The target was a universal stress protein from Paenibacillus: MLMLFRHILAAYDGSVQAKRALEKSVQMVDSCSGTKLTVIHAVNLYPLAAGDIMIAPTDAMSESALKRGEELLEEARLYTEGLCRVNTEMIHGSPSKVIIQQAAERGCDLIVVGSRGLGPIQGAMLGSVSRYVVQYAKVPVLVIK

The starting design was a minibinder of 63 residues: MRRRRDESARALHEALELAHRLQRSGEAPPAAERHMPFDVPDLGGRLELRFNEADGYYEAVLR

This is the structural model for those sequences.
Amino acid sequence: MLMLFRHILAAYDGSVQAKRALEKSVQMVDSCSGTKLTVIHAVNLYPLAAGDIMIAPTDAMSESALKRGEELLEEARLYTEGLCRVNTEMIHGSPSKVIIQQAAERGCDLIVVGSRGLGPIQGAMLGSVSRYVVQYAKVPVLVIK
Amino acid sequence: MRRRRDESARALHEALELAHRLQRSGEAPPAAERHMPFDVPDLGGRLELRFNEADGYYEAVLR
């Protein structure tokens, strides 16, 4: 098989669309032929803000967010079971910025995202994270519906 | 069979690169380019390059 992507980054937050995105990413990777897959879950420990001030989380909130992130990484490992060139990582930060930064730092040549995340459904077809990634990524973005 | 698979992979790569270029240009595409389907049978589906008119984005969606 011709290897057209060297390193794919898939964003994962446990949503239905993210699960589909991960499944399609796995289909795009020959299990041992050379394409690498990185699965990223972003944990935002500062989800609250008051104007320009970030509100620090409590220890309990931080522990809960990290525990949920580890559960999501374990889900991702199960979806990627059988691939030779895969890693799953939890990165602290805003999901949209983490995805773009990690794709650049790792030299990824494709980003794969679900069309929506865990947030509420609005009239727009893309969630806010996916929209930001499509708009600002320096590499192609594949959106999975 | 192997050539058909390589052609599908090349079509996918070309479609994704085109979508990225159009998205970064910031210009609304002509009507003929607002929906461009590509067959990608090796991924069990079809890639569609769509201009999302509500949000002003060009997206590559695998169905």
């Amino acid at each position: 098989m011709l290897m057209l992507f060297r390193h794919i980054l898939a964003a994962y937050d446990g949503s239905v669309q993210a699960k589909r995105a991960l499944e399609k990413s796995v289909q795009m990777v020959d299990s041992c032929s050379g394409t690498k897959l990185t699965v990223i879950h972003a944990v935002n420990l500062y989800p609250l803000a008051a104007g320009d001030i970030m509100i620090a989380p409590t220890d309990a909130m931080s522990e809960s967010a990290l525990k949920r992130g580890e559960e999501l990484l374990e889900e991702a490992r199960l979806y990627t079971e059988g691939l030779c060139r895969v890693n799953t990582e939890m990165i602290h930060g805003s999901p949209s910025k983490v995805i773009i930064q990690q794709a650049a730092e790792r030299g990824c040549d494709l980003i794969v995202v679900g069309s929506r995340g865990l947030g509420p459904i609005q009239g727009a077809m893309l969630g806010s994270v996916s929209r930001y990634v499509v708009q600002y990524a320096k590499v192609p973005v594949l959106v999975i519906k | 069979m192997r050539r058909r698979r390589d052609e599908s992979a090349r079509a996918l790569h070309e479609a994704l690169e085109l979508a990225h270029r159009l998205q970064r240009s910031g210009e609304a595409p002509p009507a003929a380019e607002r929906h461009m389907p590509f067959d990608v049978p090796d991924l069990g589906g079809r890639l569609e390059l769509r201009f999302n008119e509500a949000d002003g984005y060009y997206e590559a969606v695998l169905r």

The site had two main parts. The binder's first helix lay across a nonpolar patch formed by target L4, F5, L110 and L142, and reached the target loop running from A137 to P140. The binder's third strand paired, backbone to backbone, with the target strand at V143. On the flanks, binder L43 met a target helix bearing K24, Q27 and M28, while binder D55 and Y57 met another at R131.

Every structure and every effect on binding described here was computed, not measured. Each design was made from the baseline, meaning the best design up to that point, and was compared with it.

The first change, E17R, reversed the charge of a binder helix residue that rested against target P140. Predicted binding stayed about the same, and the starting design remained the baseline. The arginine only grazed P140. Neither side chain had a charged partner on the target, which may explain why the sign of the charge mattered so little.

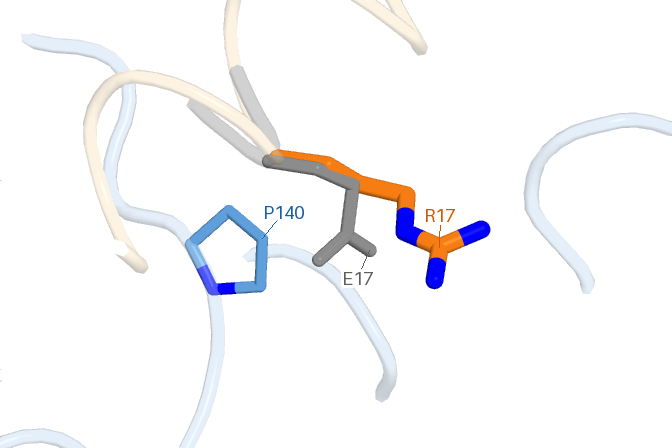
E17R beside target P140, with the old side chain in gray, the new one in orange and the target in blue. In every panel, a dashed line is a polar contact in that particular model; some don't hold up in repeat predictions, and the text doesn't count them.

E17I+V61I replaced the same glutamate along with a valine in the binder's third strand that leaned on target K145. The pair was predicted to strengthen binding and became the baseline. I17 hardly reached P140, whereas I61 kept K145 and added target V143; binder Q23 lost its close contact with target V134. Isoleucine preserves the branched shape that suits a strand while adding a carbon, so fuller packing at position 61 was a plausible reason, although this design could not separate the two changes.

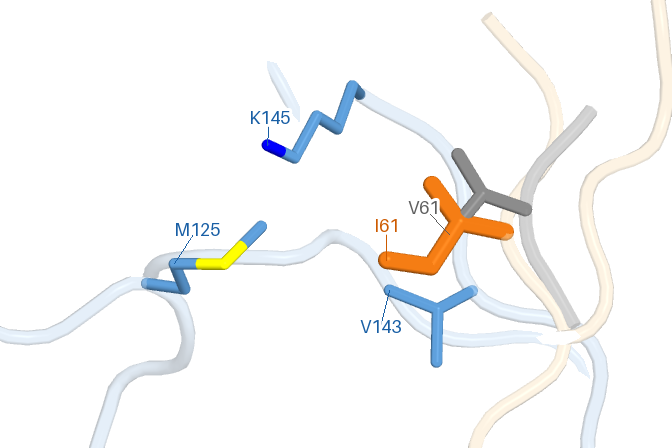
V61I with target M125, V143 and K145.

H13F altered a binder helix residue that sat against target L4 and F5. The calculation favored it, and it was carried forward. Phenylalanine touched the same two residues, while binder L12 lost contact with target M28. With the partners at position 13 unchanged, the gain probably came from chemistry: a nonpolar ring of moderate size suits a leucine and a phenylalanine better than the polar ring of histidine does.

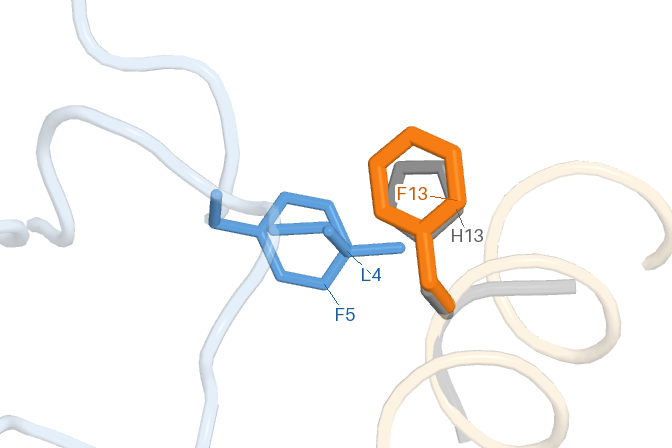
H13F with target L4 and F5.

Farther along the binder helix, Q23L replaced a glutamine that only brushed target V134 and Q135. This design was predicted to bind far worse and was dropped. The binder could no longer be placed reliably on the target, so there were no new contacts to interpret. The glutamine's light contacts did not explain so large a loss.

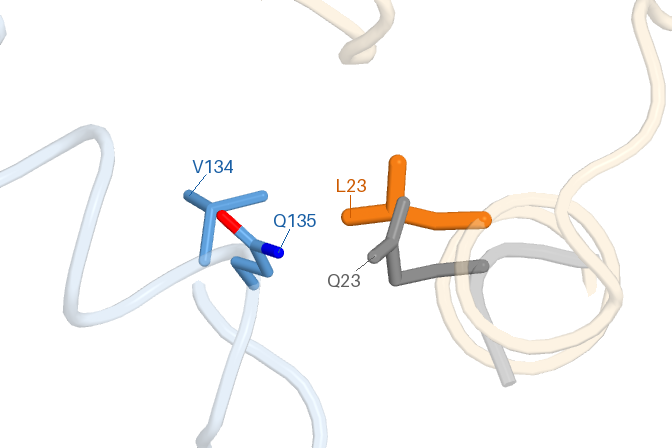
Q23L with target V134 and Q135.

F13W enlarged the binder ring lying against target L4 and F5. It was predicted to weaken binding, so F13 stayed. Tryptophan retained both neighbors and formed a hydrogen bond to the L4 backbone, and binder L12 regained target M28. The contacts alone thus did not account for the result. Perhaps the larger ring, with its polar nitrogen, fitted the patch less comfortably.

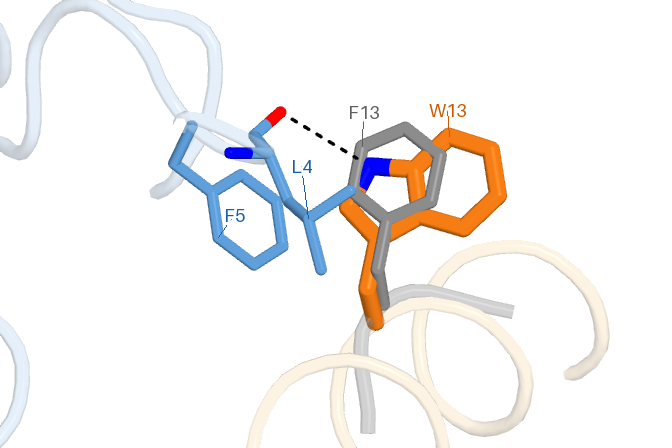
F13W with target L4 and F5.

L43A+D55E changed two binder loop residues. L43 had a backbone hydrogen bond to target K24 and nestled against Q27 and M28, while D55 lay against target R131 and formed a salt bridge with it. The combination was predicted to destabilize the complex greatly and was not kept. A43 preserved the hydrogen bond but lost Q27 and M28, and E55 scarcely reached R131. Binder I61 also lost target V143, while binder L12 picked up M28. Either the missing leucine bulk or the broken salt bridge could have been responsible.

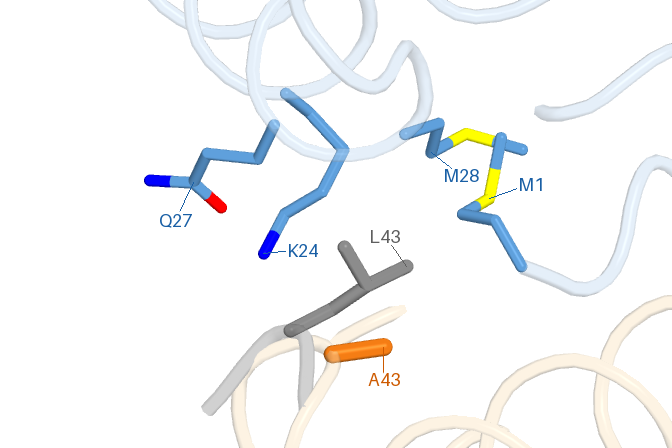
L43A with target M1, K24, Q27 and M28.

In F13W+R24I, the binder phenylalanine beside target L4 and F5 was replaced together with a helix arginine that sat near the similarly charged target K138. The calculation disfavored the pair, and the baseline stood. W13 still touched L4 and F5, and I24 made no lasting contact with the target. Removing a positive charge near a lysine might ease repulsion, but any such benefit apparently failed to offset the tryptophan, which had already been disfavored alone.

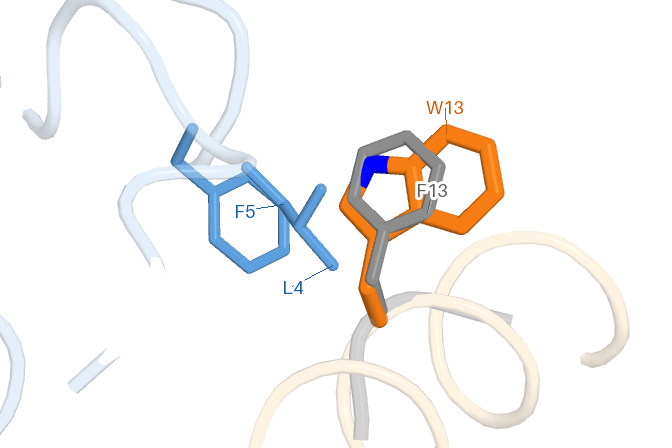
F13W, from F13W+R24I, with target L4 and F5.

A9F put a large ring at a binder helix position where alanine had no consistent contact with the target. It was predicted to leave binding essentially unchanged and was not adopted. F9 reached target M28, binder R5 made a hydrogen bond to the backbone of target Q27, and binder L43 settled against target K24. These additions may have been too peripheral to contribute much.

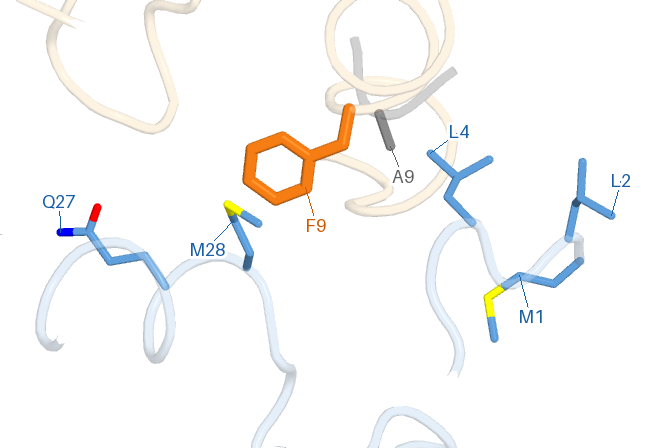
A9F with target M1, L2, L4, Q27 and M28.

L62I moved a branch point within one side chain of the binder's third strand. The leucine touched target K24 and I144, and its backbone formed hydrogen bonds with those of target V143 and K145. The change was predicted to diminish binding sharply, and L62 was retained. No trustworthy arrangement of the complex emerged, so any explanation was tentative. Isoleucine branches closer to the backbone, and it may have fitted poorly against K24 and I144 and disturbed the strand pairing.

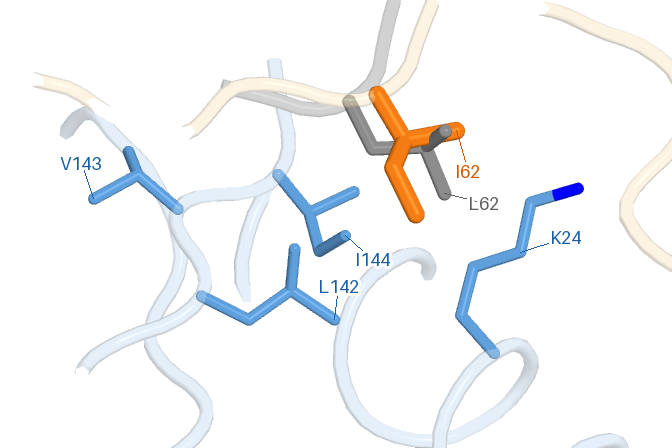
L62I with target K24, L142, V143 and I144.

On the same binder strand, E59F replaced a glutamate that made only glancing contact with target L126 and V134. It was predicted to boost binding greatly and became the baseline. The new ring lay against target M125, L126 and V134. All three are nonpolar, so the likely reason was that phenylalanine covered a surface on which a carboxylate would give up water without finding a partner.

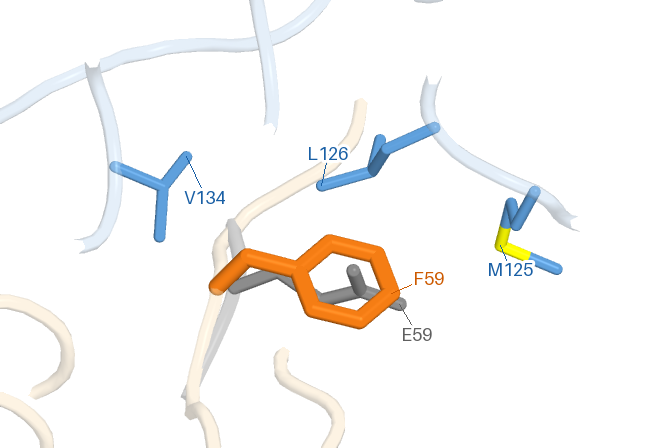
E59F with target M125, L126 and V134.

D55E was then made alone, lengthening the binder loop aspartate that both rested on target R131 and paired with its charge. The calculation showed no real preference, and D55 stayed. Glutamate kept the salt bridge, though not the close packing, suggesting that either acid could serve. This pointed toward L43A as the main cost in L43A+D55E, with the caution that the baseline had changed in between.

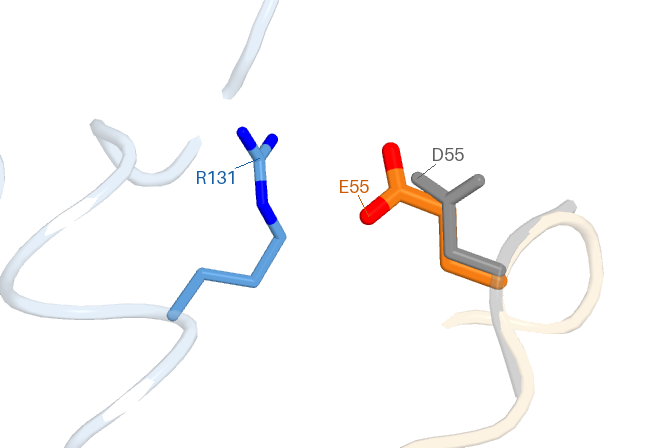
D55E with target R131.

P37V+L43F combined a change in the binder's first strand, where proline had no persistent target contact, with one at the loop leucine beside target K24, Q27 and M28. The design was predicted to bind about as well as the baseline, which was kept. V37 likewise found no partner. F43 held the backbone hydrogen bond to K24 and touched M28 but not Q27, whose backbone gained a hydrogen bond from binder R5. Another large nonpolar side chain seemed able to stand in for leucine.

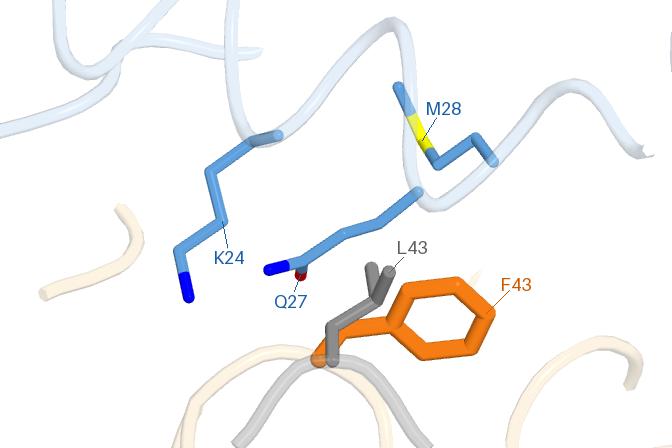
L43F with target K24, Q27 and M28.

F59W enlarged the binder ring that covered target M125, L126 and V134. The calculation strongly disfavored it, and F59 remained. Tryptophan kept L126 and V134 but lost M125. Nearby, binder Y57 lost L126 and gained a hydrogen bond to target Q135. The double ring probably could not sit as phenylalanine had, and may have shifted its neighbor as well.

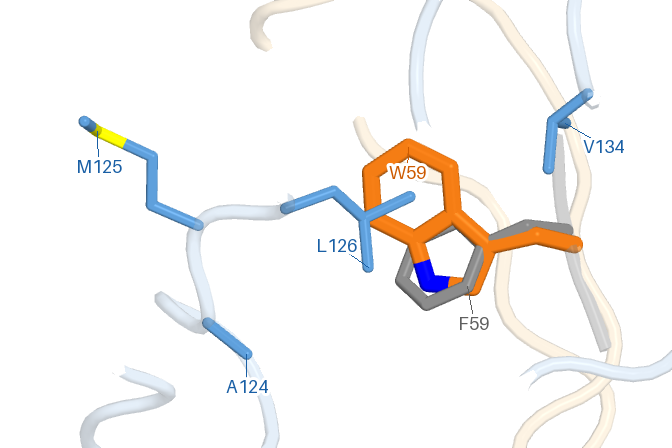
F59W with target A124, M125, L126 and V134.

L16A shortened a binder helix residue seated among target F5, L110 and L142. This was predicted to weaken binding severely, and the leucine was kept. Alanine reached only L142. Binder L12 gained contact with L142 and binder F13 with target M28 and L110, while binder L43 lost M28. The neighbors appeared to shift toward the vacancy without replacing the nonpolar bulk that leucine had buried.

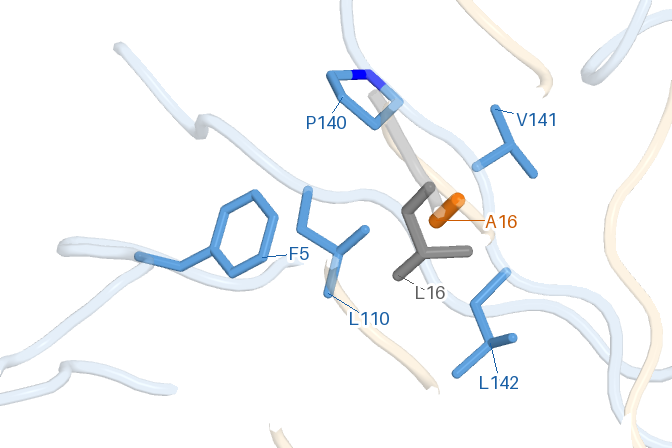
L16A with target F5, L110, P140, V141 and L142.

I17R+D55E changed the binder helix isoleucine that skimmed target P140 and the loop aspartate paired with target R131. Predicted binding hardly moved, and neither change was carried forward. R17 stayed at the fringe of P140, E55 maintained the salt bridge, and binder Q23 gained a hydrogen bond to the backbone of target Q135. Position 17 again looked tolerant, hinting that V61I had mattered more in E17I+V61I, although it was never tested alone.

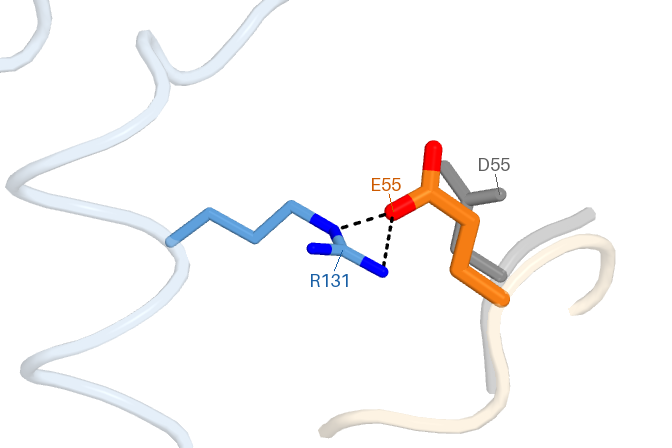
D55E, from I17R+D55E, with target R131.

A11V added bulk to a binder helix alanine that had no regular partner on the target. The predicted stability of the complex was about the same, so the baseline held. Valine did not engage the target either, and its extra nonpolar surface presumably had nothing there to cover.

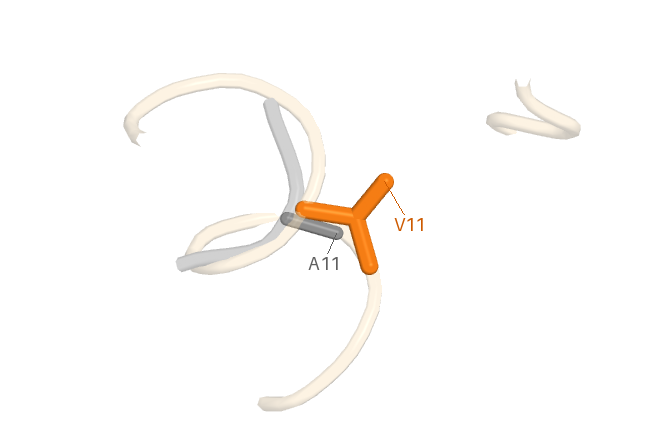
A11V, with no target residue close enough to be drawn.

F59L exchanged the binder ring against target M125, L126 and V134 for a smaller, branched side chain. It was predicted to diminish binding and was set aside. Leucine touched only L126, and binder Y57 lost contact with target Q135. Nonpolar character alone seemed insufficient: of the residues tried here, only phenylalanine spanned all three partners.

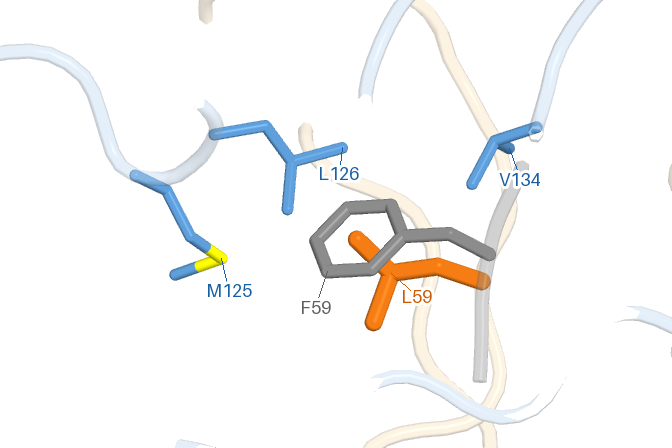
F59L with target M125, L126 and V134.

The best design overall was H13F+E17I+E59F+V61I, which was predicted to bind far better than the start and had a confidently modelled interface: MRRRRDESARALFEALILAHRLQRSGEAPPAAERHMPFDVPDLGGRLELRFNEADGYYFAILR

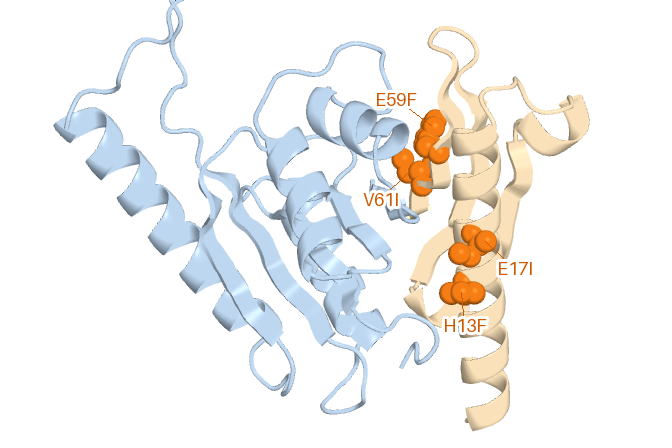
The whole final complex, with the target in pale blue, the binder in pale orange and the side chains that differ from the start as orange spheres.

Taken together, the predictions favored a binder that paired its strand with the target's and covered the adjoining nonpolar patches with side chains of matching shape. On the binder helix, that meant phenylalanine at 13 against target L4 and F5, and leucine at 16 among target F5, L110 and L142. On the third strand, it meant phenylalanine at 59 across target M125, L126 and V134, leucine at 62 against target K24 and I144, and probably isoleucine at 61. The backbones of binder A60 and L62 supplied the strand pairing.

On the flanks, the predictions supported a large nonpolar residue at binder position 43 beside target M28, and either acid at 55 opposite target R131. Binder H20, hydrogen bonded to the backbone of target K138 and V139, and binder Y57, against target L126, R131 and Q135, were also part of the interface, but their preferences went untested.

The changes to avoid, by the calculation, were tryptophan at 13 or 59, leucine or glutamate at 59, alanine at 16 and probably at 43, isoleucine at 62 and leucine at 23. Changes at 9, 11 and 17 offered little. Predicted binding depended more on how well a side chain fitted its patch than on added bulk or added contacts.